The site on this putative zinc ribbon domain-containing protein from Bacteroidota posed a problem of mixed chemistry. Methionine, leucine, proline and cysteine side chains lay among lysines, carboxylates and amides, so a binder had to cover nonpolar surface while leaving the neighboring polar groups with water or a suitable partner.

Target sequence: MENKIICQSCGMPLDTEAVKGTEKNGLKSNEYCKYCYEDGTFKNPKMNLEDMENNVKNQMKKLELHEYAIQKAVNILPALKRWKSN

Starting nanobody (VHH) sequence: QVQLVESGGGSVQAGGSLRLSCAASGRTFSEYWMAWFRQAPGKERENVAVILWSESTTYYAESVKGRFTISRDNAKNTVYLQMNSLKPEDTAVYYCAALGLIDYKGGSGDGKLYWGQGTQVTVSS

In silico complex, binder last:
Amino acid sequence: MENKIICQSCGMPLDTEAVKGTEKNGLKSNEYCKYCYEDGTFKNPKMNLEDMENNVKNQMKKLELHEYAIQKAVNILPALKRWKSN
Amino acid sequence: QVQLVESGGGSVQAGGSLRLSCAASGRTFSEYWMAWFRQAPGKERENVAVILWSESTTYYAESVKGRFTISRDNAKNTVYLQMNSLKPEDTAVYYCAALGLIDYKGGSGDGKLYWGQGTQVTVSS
Repeated sequence: MENKIICQSCGMPLDTEAVKGTEKNGLKSNEYCKYCYEDGTFKNPKMNLEDMENNVKNQMKKLELHEYAIQKAVNILPALKRWKSN
Repeated sequence: QVQLVESGGGSVQAGGSLRLSCAASGRTFSEYWMAWFRQAPGKERENVAVILWSESTTYYAESVKGRFTISRDNAKNTVYLQMNSLKPEDTAVYYCAALGLIDYKGGSGDGKLYWGQGTQVTVSS
């Protein structure tokens, strides 16, 4: 029944108010996290899907995750709202 | 910016169980991808388990799959490692690690990997 809310830019869970981004009017976003979105705009507006995929991959490599796990996490990105309308 | 303190280590006979805890202080815990690493004497530090943002996004080293479970409680700012069916080769210092998320073009996140001081686990035959 419960829908999990995830950042539609990077896939991060929006499970507390503290991680949510903000709209121009200061209200918390239910679609984007604070690392991606603030004051109604993306903090990285020129980033494309490939850039985001590389960032997730690089962070996961710091944790020494196997290539299969990295690919699995990266594969959810194209379906997110920010990237899907391309 | 985050401090990590592990606990729950100790000595146990082979086949036994231990539960490690890692308490995080500082910034909001839910902002971090969390992991357990271990280092046995004379060996390189190695990843044991990772939990990204929820219980559904966990990864395990092949040597512990099926025996160890990583979990997190964001309300308590704590990550756990449940270790079952312990073997002598699991003997190591276990480290909690946290990876701070960054915004992708130099925002306020730091992208750094933070480490606890470690807790000793000893499994005797």

All structures and binding effects described here were predicted by computation, and none is an experimental observation. Residues are numbered sequentially along each chain, without an antibody numbering scheme.

In the starting model, binder Trp33, Phe37, Val50 and Leu99 gathered around target Leu63, and binder Trp53 lay against target Met12 and Pro13. Binder Glu31 and Asp103 formed salt bridges with target Lys34 and Lys43, respectively. Each candidate was compared with the parent sequence, meaning the best design up to that point.

The first candidate combined p.Tyr59Phe in CDR2 with p.Ser108Gln in CDR3. Tyr59 had rested on target Met60, Leu65 and Ala69, while Ser108 had only grazed target Lys43. The pair ranked about level with the parent sequence and was not retained. Phe59, lacking the hydroxyl, met target Ala69 and Lys72, and Gln108 found no stable partner. The binder shifted and lost its salt bridge to target Lys34, possibly offset by a new hydrogen bond to target Asp15.

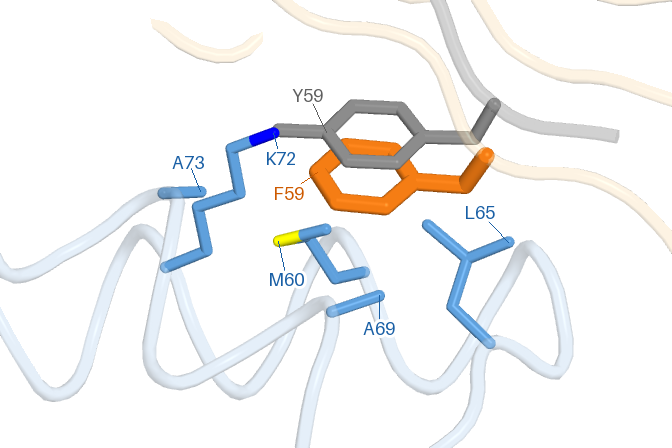
The p.Tyr59Phe site with target Met60, Leu65, Ala69, Lys72 and Ala73, showing the old side chain in gray, the new one in orange and target residues in blue. Here and below, any dashes link polar atoms that lie close in one sampled model; only those that persist from model to model count as bonds in the text.

In CDR3, p.Leu99Ser replaced a leucine that lay against target Gln59, Lys62 and Leu63. The calculation disfavored it. Ser99 hydrogen-bonded to Gln59 but gave up the packing, which suggested that a small polar group could not make up for nonpolar cover on this target helix.

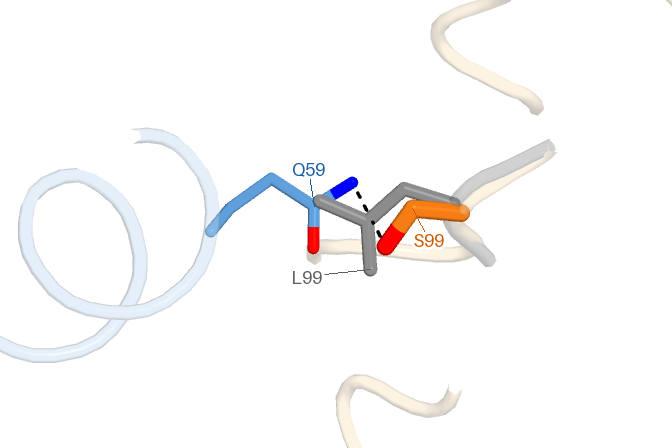
The p.Leu99Ser site beside target Gln59, with the earlier binder superimposed on the new pose.

The next candidate carried p.Ala35Met in CDR1 and p.Tyr104Val in CDR3. Ala35 had brushed target Leu63, whereas Tyr104 had spread across target Cys10, Cys36, Asn44, Met47, Met52 and Asn55. This candidate ranked lower. It could not be placed reliably on the target, so crowding by the methionine and loss of the aromatic ring remained possible causes that could not be separated.

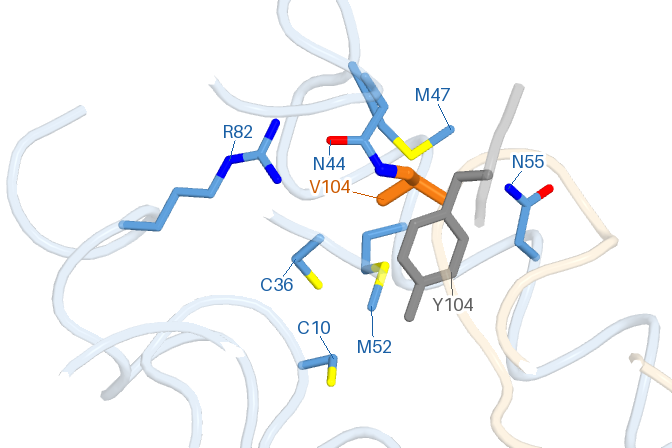
The p.Tyr104Val site among target Cys10, Cys36, Asn44, Met47, Met52 and Asn55.

Two CDR3 replacements, p.Leu99Ala and p.Leu113Arg, were then made together. Leu99 had covered target Gln59, Lys62 and Leu63, and Leu113 had lightly touched the latter two. The pair was disfavored by the calculation. Ala99 kept only Leu63, while Arg113 formed a salt bridge with target Glu64 and a hydrogen bond to the Leu63 backbone in a shifted pose. Lost packing at position 99 was a plausible cause, as with serine, but the arginine's share was unknown.

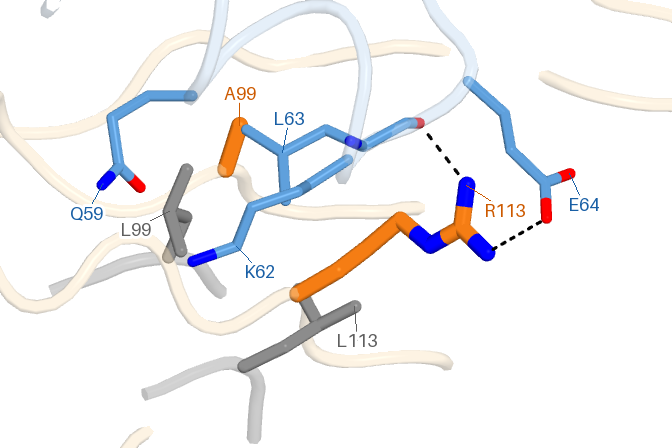
The p.Leu99Ala and p.Leu113Arg sites with target Gln59, Lys62, Leu63 and Glu64.

With p.Tyr59Arg, a flexible cation replaced the ring that contacted target Met60, Leu65 and Ala69. The change was computed to be unfavorable. No dependable binding geometry emerged, although a charged group would plausibly suit this nonpolar patch less well than tyrosine or phenylalanine.

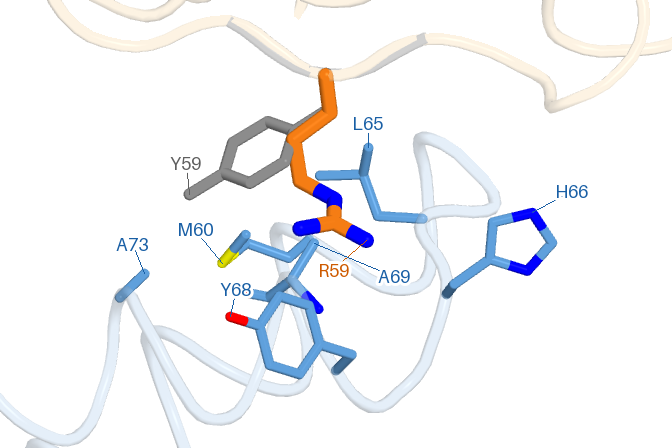
The p.Tyr59Arg variant superimposed on the earlier pose, near target Met60, Leu65 and Ala69.

The CDR2 replacement p.Glu55Asp shortened an acidic side chain that had no persistent contact with the target. It was favored by the calculation and entered the parent sequence. Asp55 likewise had no lasting partner. Elsewhere, binder Trp33 reached target Met12, binder Leu52 reached target Pro13, and binder Glu31 gained a backbone hydrogen bond with target Tyr35, while binder Tyr104 left target Cys36 and Met52. An indirect adjustment of the loop was possible, but contacts at position 55 did not explain the gain.

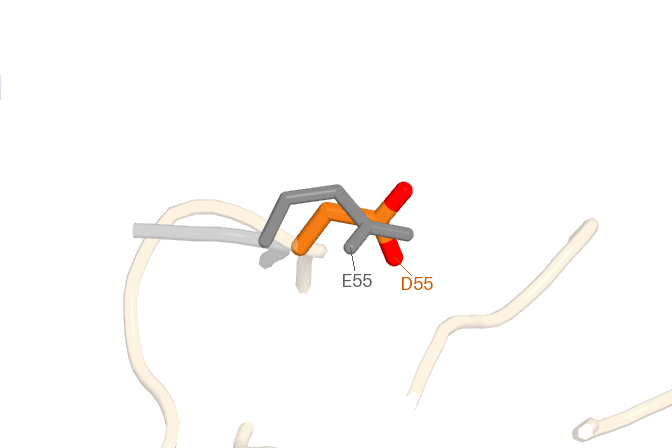
The p.Glu55Asp site, with the earlier binder superimposed on the new pose and no target residue near enough to draw.

In the parent sequence carrying Asp55, p.Leu101Tyr replaced a CDR3 leucine that contacted target Tyr35 and Gln59. The candidate ranked much higher and became the parent sequence. Tyr101 kept both partners and extended to target Cys10 and Met12. The larger ring probably covered surface beyond the reach of leucine, and aromatic rings generally pack well against sulfur-containing side chains.

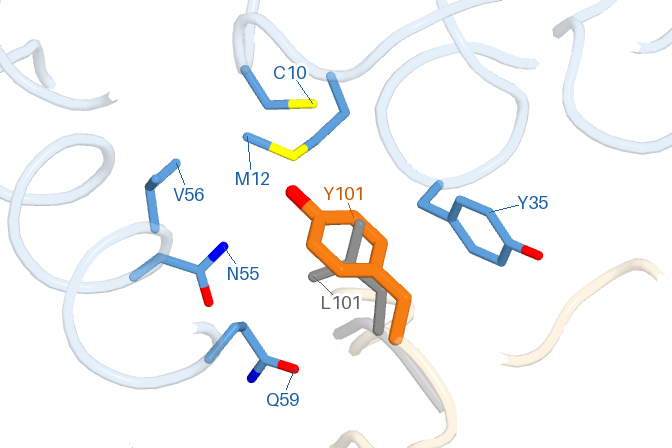
The p.Leu101Tyr site with target Cys10, Met12, Tyr35 and Gln59.

At the adjacent position, p.Gly100Leu added a side chain where glycine had scarcely reached target Gln59. It was disfavored. Leu100 contacted target Tyr35 and made a backbone hydrogen bond with Gln59, but binder Trp33, Leu52 and Trp53 lost target Met12, Pro13 and Val19, respectively. The added bulk appeared to disturb the surrounding packing.

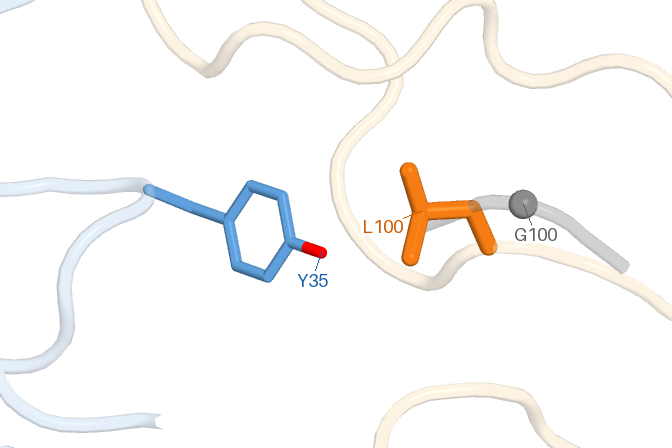
The p.Gly100Leu site beside target Tyr35.

In CDR1, p.Ser30Phe replaced a serine in glancing contact with target Ala18 and Val19. This candidate ranked lower. Phe30 rested on Ala18 alone, so much of its hydrophobic ring may have stayed exposed at the edge of the interface.

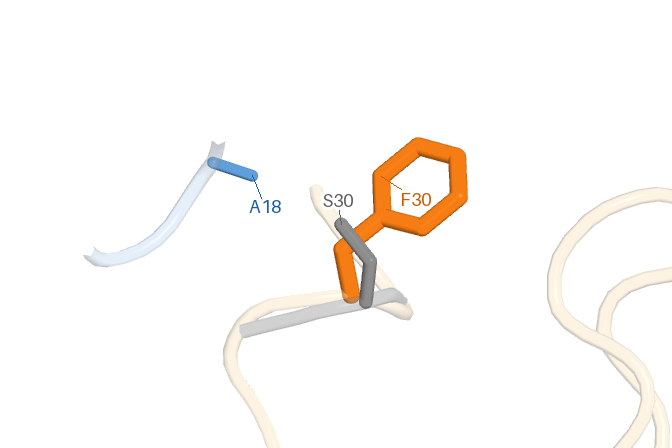
The p.Ser30Phe site beside target Ala18.

The replacement p.Glu31Val exchanged the carboxylate that paired with target Lys34 and hydrogen-bonded to target Tyr35 for a branched hydrocarbon. It was computed to be strongly unfavorable. Val31 touched target Met12 but could form neither polar interaction, and binder Trp53 also lost Tyr35. The position seemed to depend on charge pairing and hydrogen bonding more than on nonpolar contact.

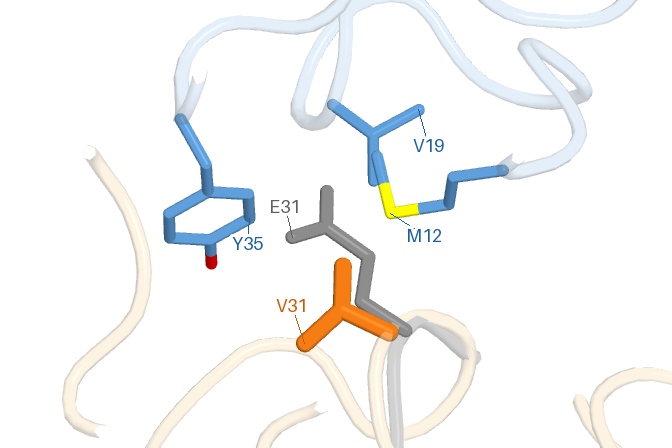
The p.Glu31Val site with target Met12, Val19 and Tyr35, the earlier binder superimposed on the new pose.

With p.Ile102Gly, glycine took the place of a CDR3 side chain that leaned on target Gln59. The ranking was essentially unchanged, and the parent sequence kept isoleucine. Gly102 only skimmed target Tyr35 and Gln59, while binder Gly100 gained a backbone hydrogen bond with Gln59. The isoleucine side chain apparently contributed little.

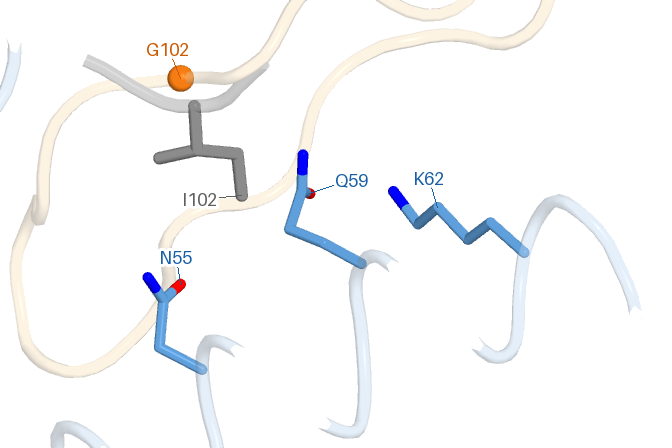
The p.Ile102Gly site with target Asn55, Gln59 and Lys62.

Another candidate joined p.Ser56Arg in CDR2 to p.Asp103Gln in CDR3. Ser56 had made a backbone hydrogen bond with target Lys4, and Asp103 had contacted target Tyr35 and paired with target Lys43. The calculation favored the combination, and both replacements were carried forward. Arg56 kept the backbone bond and lay against target Asp15. Gln103 gave up the salt bridge but contacted target Tyr35, Cys36 and Met52, with a hydrogen bond to target Asn55 and a backbone hydrogen bond with target Asn44. A longer, neutral amide may have suited this partly nonpolar surface, although neither replacement was tested alone.

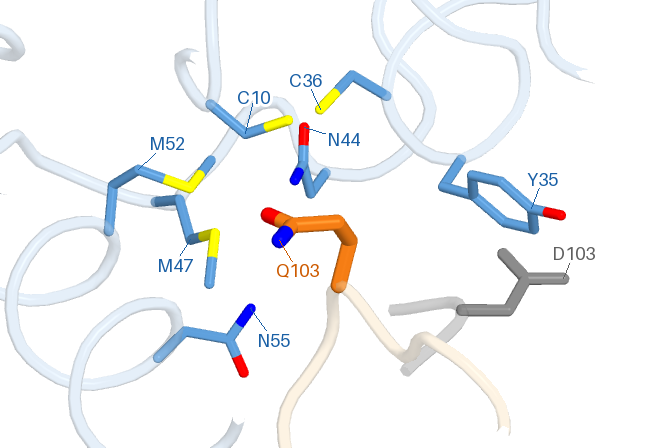
The p.Asp103Gln site with target Tyr35, Cys36, Asn44, Met52 and Asn55, the earlier binder superimposed on the new pose.

In the new parent sequence, p.Ile102Ser altered a residue whose contact was now a backbone hydrogen bond with target Asn55. The effect was computed to be about neutral, and the replacement was not kept. Ser102 made backbone hydrogen bonds with target Asn55 and Gln59, while some hydrogen bonds elsewhere disappeared. As with glycine, side-chain identity seemed to matter little here.

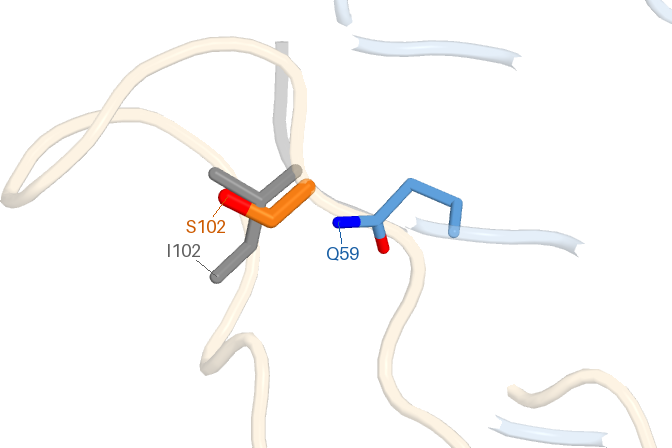
The p.Ile102Ser site beside target Gln59.

The replacement p.Ser54Asn enlarged a CDR2 residue that touched and hydrogen-bonded to target Asp15. It ranked much lower. Asn54 kept both interactions, but binder Arg56 and Thr57 lost their hydrogen bonds with target Lys4, and binder Leu52 left target Pro13. The local contacts did not explain the penalty, which may have come from displacement of the surrounding loop.

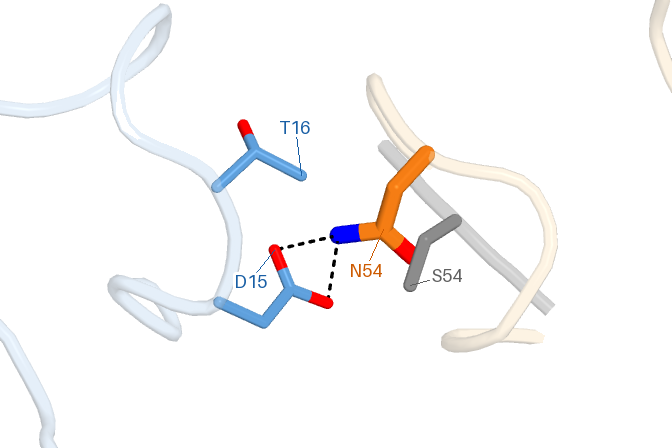
The p.Ser54Asn site with target Asp15 and Thr16.

In CDR1, p.Trp33Tyr exchanged the indole spanning target Met12, Gln59, Met60 and Leu63 for a phenol. The calculation strongly disfavored it. Tyr33 retained only Met60, the pose moved, and binder Asn47 and Val50 lost their hold on Leu63. The full breadth of tryptophan was probably needed to bridge the target's Met12 loop and the nearby helix.

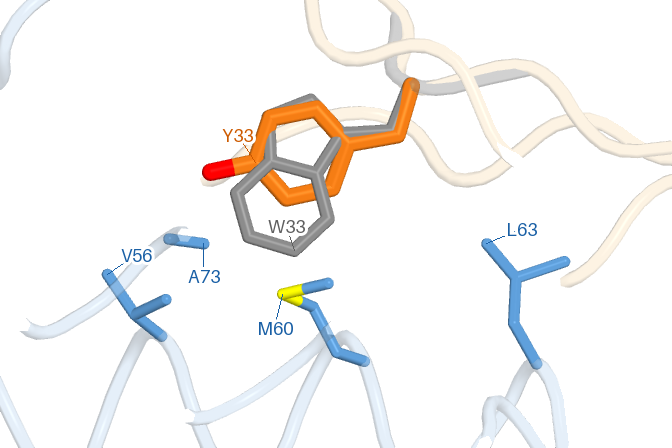
The p.Trp33Tyr site with target Val56, Met60, Leu63 and Ala73, the earlier binder superimposed on the new pose.

Together, p.Tyr101Leu and p.Gln103Asp restored two starting residues. Tyr101 had contacted target Cys10, Met12, Tyr35 and Gln59, and Gln103 had engaged target Tyr35, Cys36, Asn44, Met52 and Asn55. The candidate ranked far lower. Asp103 recovered the salt bridge to target Lys43, but neither residue reached the cysteines or methionines. This agreed with the earlier gain from Tyr101 alone, without establishing the separate contribution of Gln103.

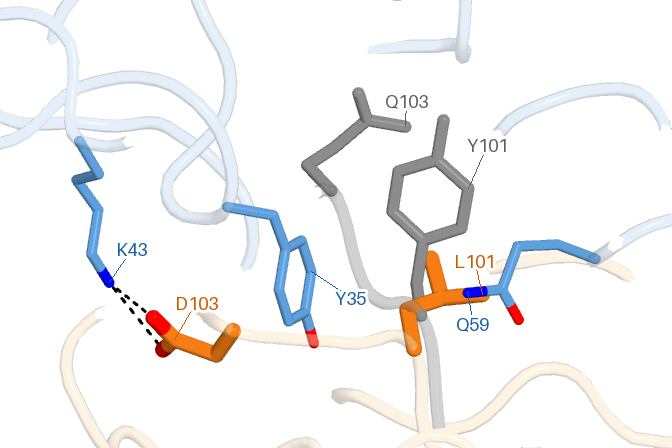
The p.Tyr101Leu and p.Gln103Asp sites with target Tyr35, Lys43 and Gln59, the earlier binder superimposed on the new pose.

Near the end of CDR3, p.Leu113Tyr replaced a leucine in marginal contact with target Lys62 and Leu63. It was computed to be highly unfavorable. Tyr113 settled against Leu63, but the binder shifted and its Trp33 lost target Met12, Gln59 and Leu63. The new peripheral contact seemed to come at the expense of central ones.

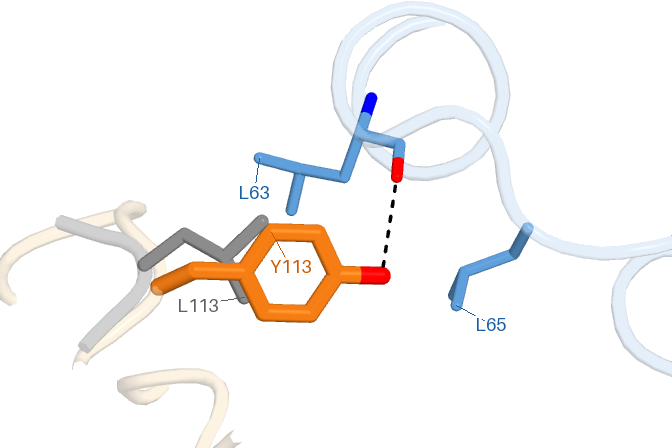
The p.Leu113Tyr site with target Leu63 and Leu65, the earlier binder superimposed on the new pose.

The replacement p.Gly111Thr introduced a branched side chain at a CDR3 glycine that made a backbone hydrogen bond with target Lys62. It was strongly disfavored. Thr111 kept that bond, so the contacts offered no explanation. Glycine may have allowed a loop conformation that threonine could not easily adopt.

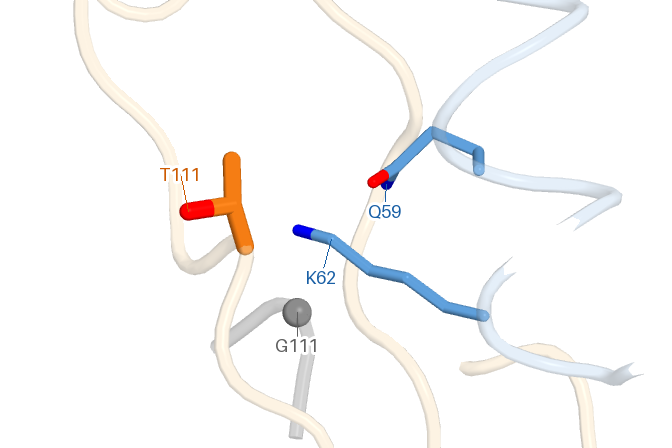
The p.Gly111Thr site with target Gln59 and Lys62.

The best design carried p.Glu55Asp, p.Ser56Arg, p.Leu101Tyr and p.Asp103Gln. It ranked far higher than the starting nanobody, and its interface was predicted with confidence.

Final sequence: QVQLVESGGGSVQAGGSLRLSCAASGRTFSEYWMAWFRQAPGKERENVAVILWSDRTTYYAESVKGRFTISRDNAKNTVYLQMNSLKPEDTAVYYCAALGYIQYKGGSGDGKLYWGQGTQVTVSS

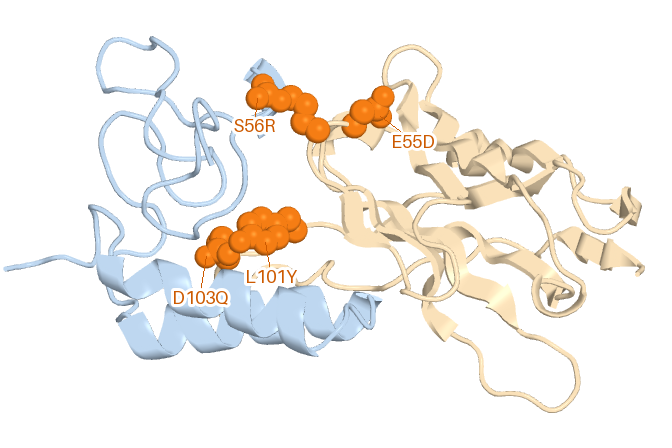
The final complex, with the target in pale blue, the binder in pale orange and side chains that differ from the start as orange spheres.

Overall, the predictions favored a binder with large aromatic residues at the center of the interface: tryptophan at 33 across target Met12, Met60 and Leu63, and tyrosine at 101 reaching target Cys10 and Met12. They also favored leucine at 99 against the Leu63 helix and an aromatic ring at 59 near target Ala69. The preferred polar residues were glutamate at 31 for target Lys34 and Tyr35, and a small serine at 54 beside target Asp15. Glutamine at 103 and arginine at 56 were favored as a pair, aspartate at 55 helped without direct contact, and position 102 tolerated smaller residues.

The calculations argued against shrinking binder positions 33 or 99, making 31 nonpolar, placing arginine at 59, or adding bulk at 30, 54, 100, 111 or 113. A new local contact was generally not enough when the established packing around target Met12, Pro13 and Leu63 was lost in exchange.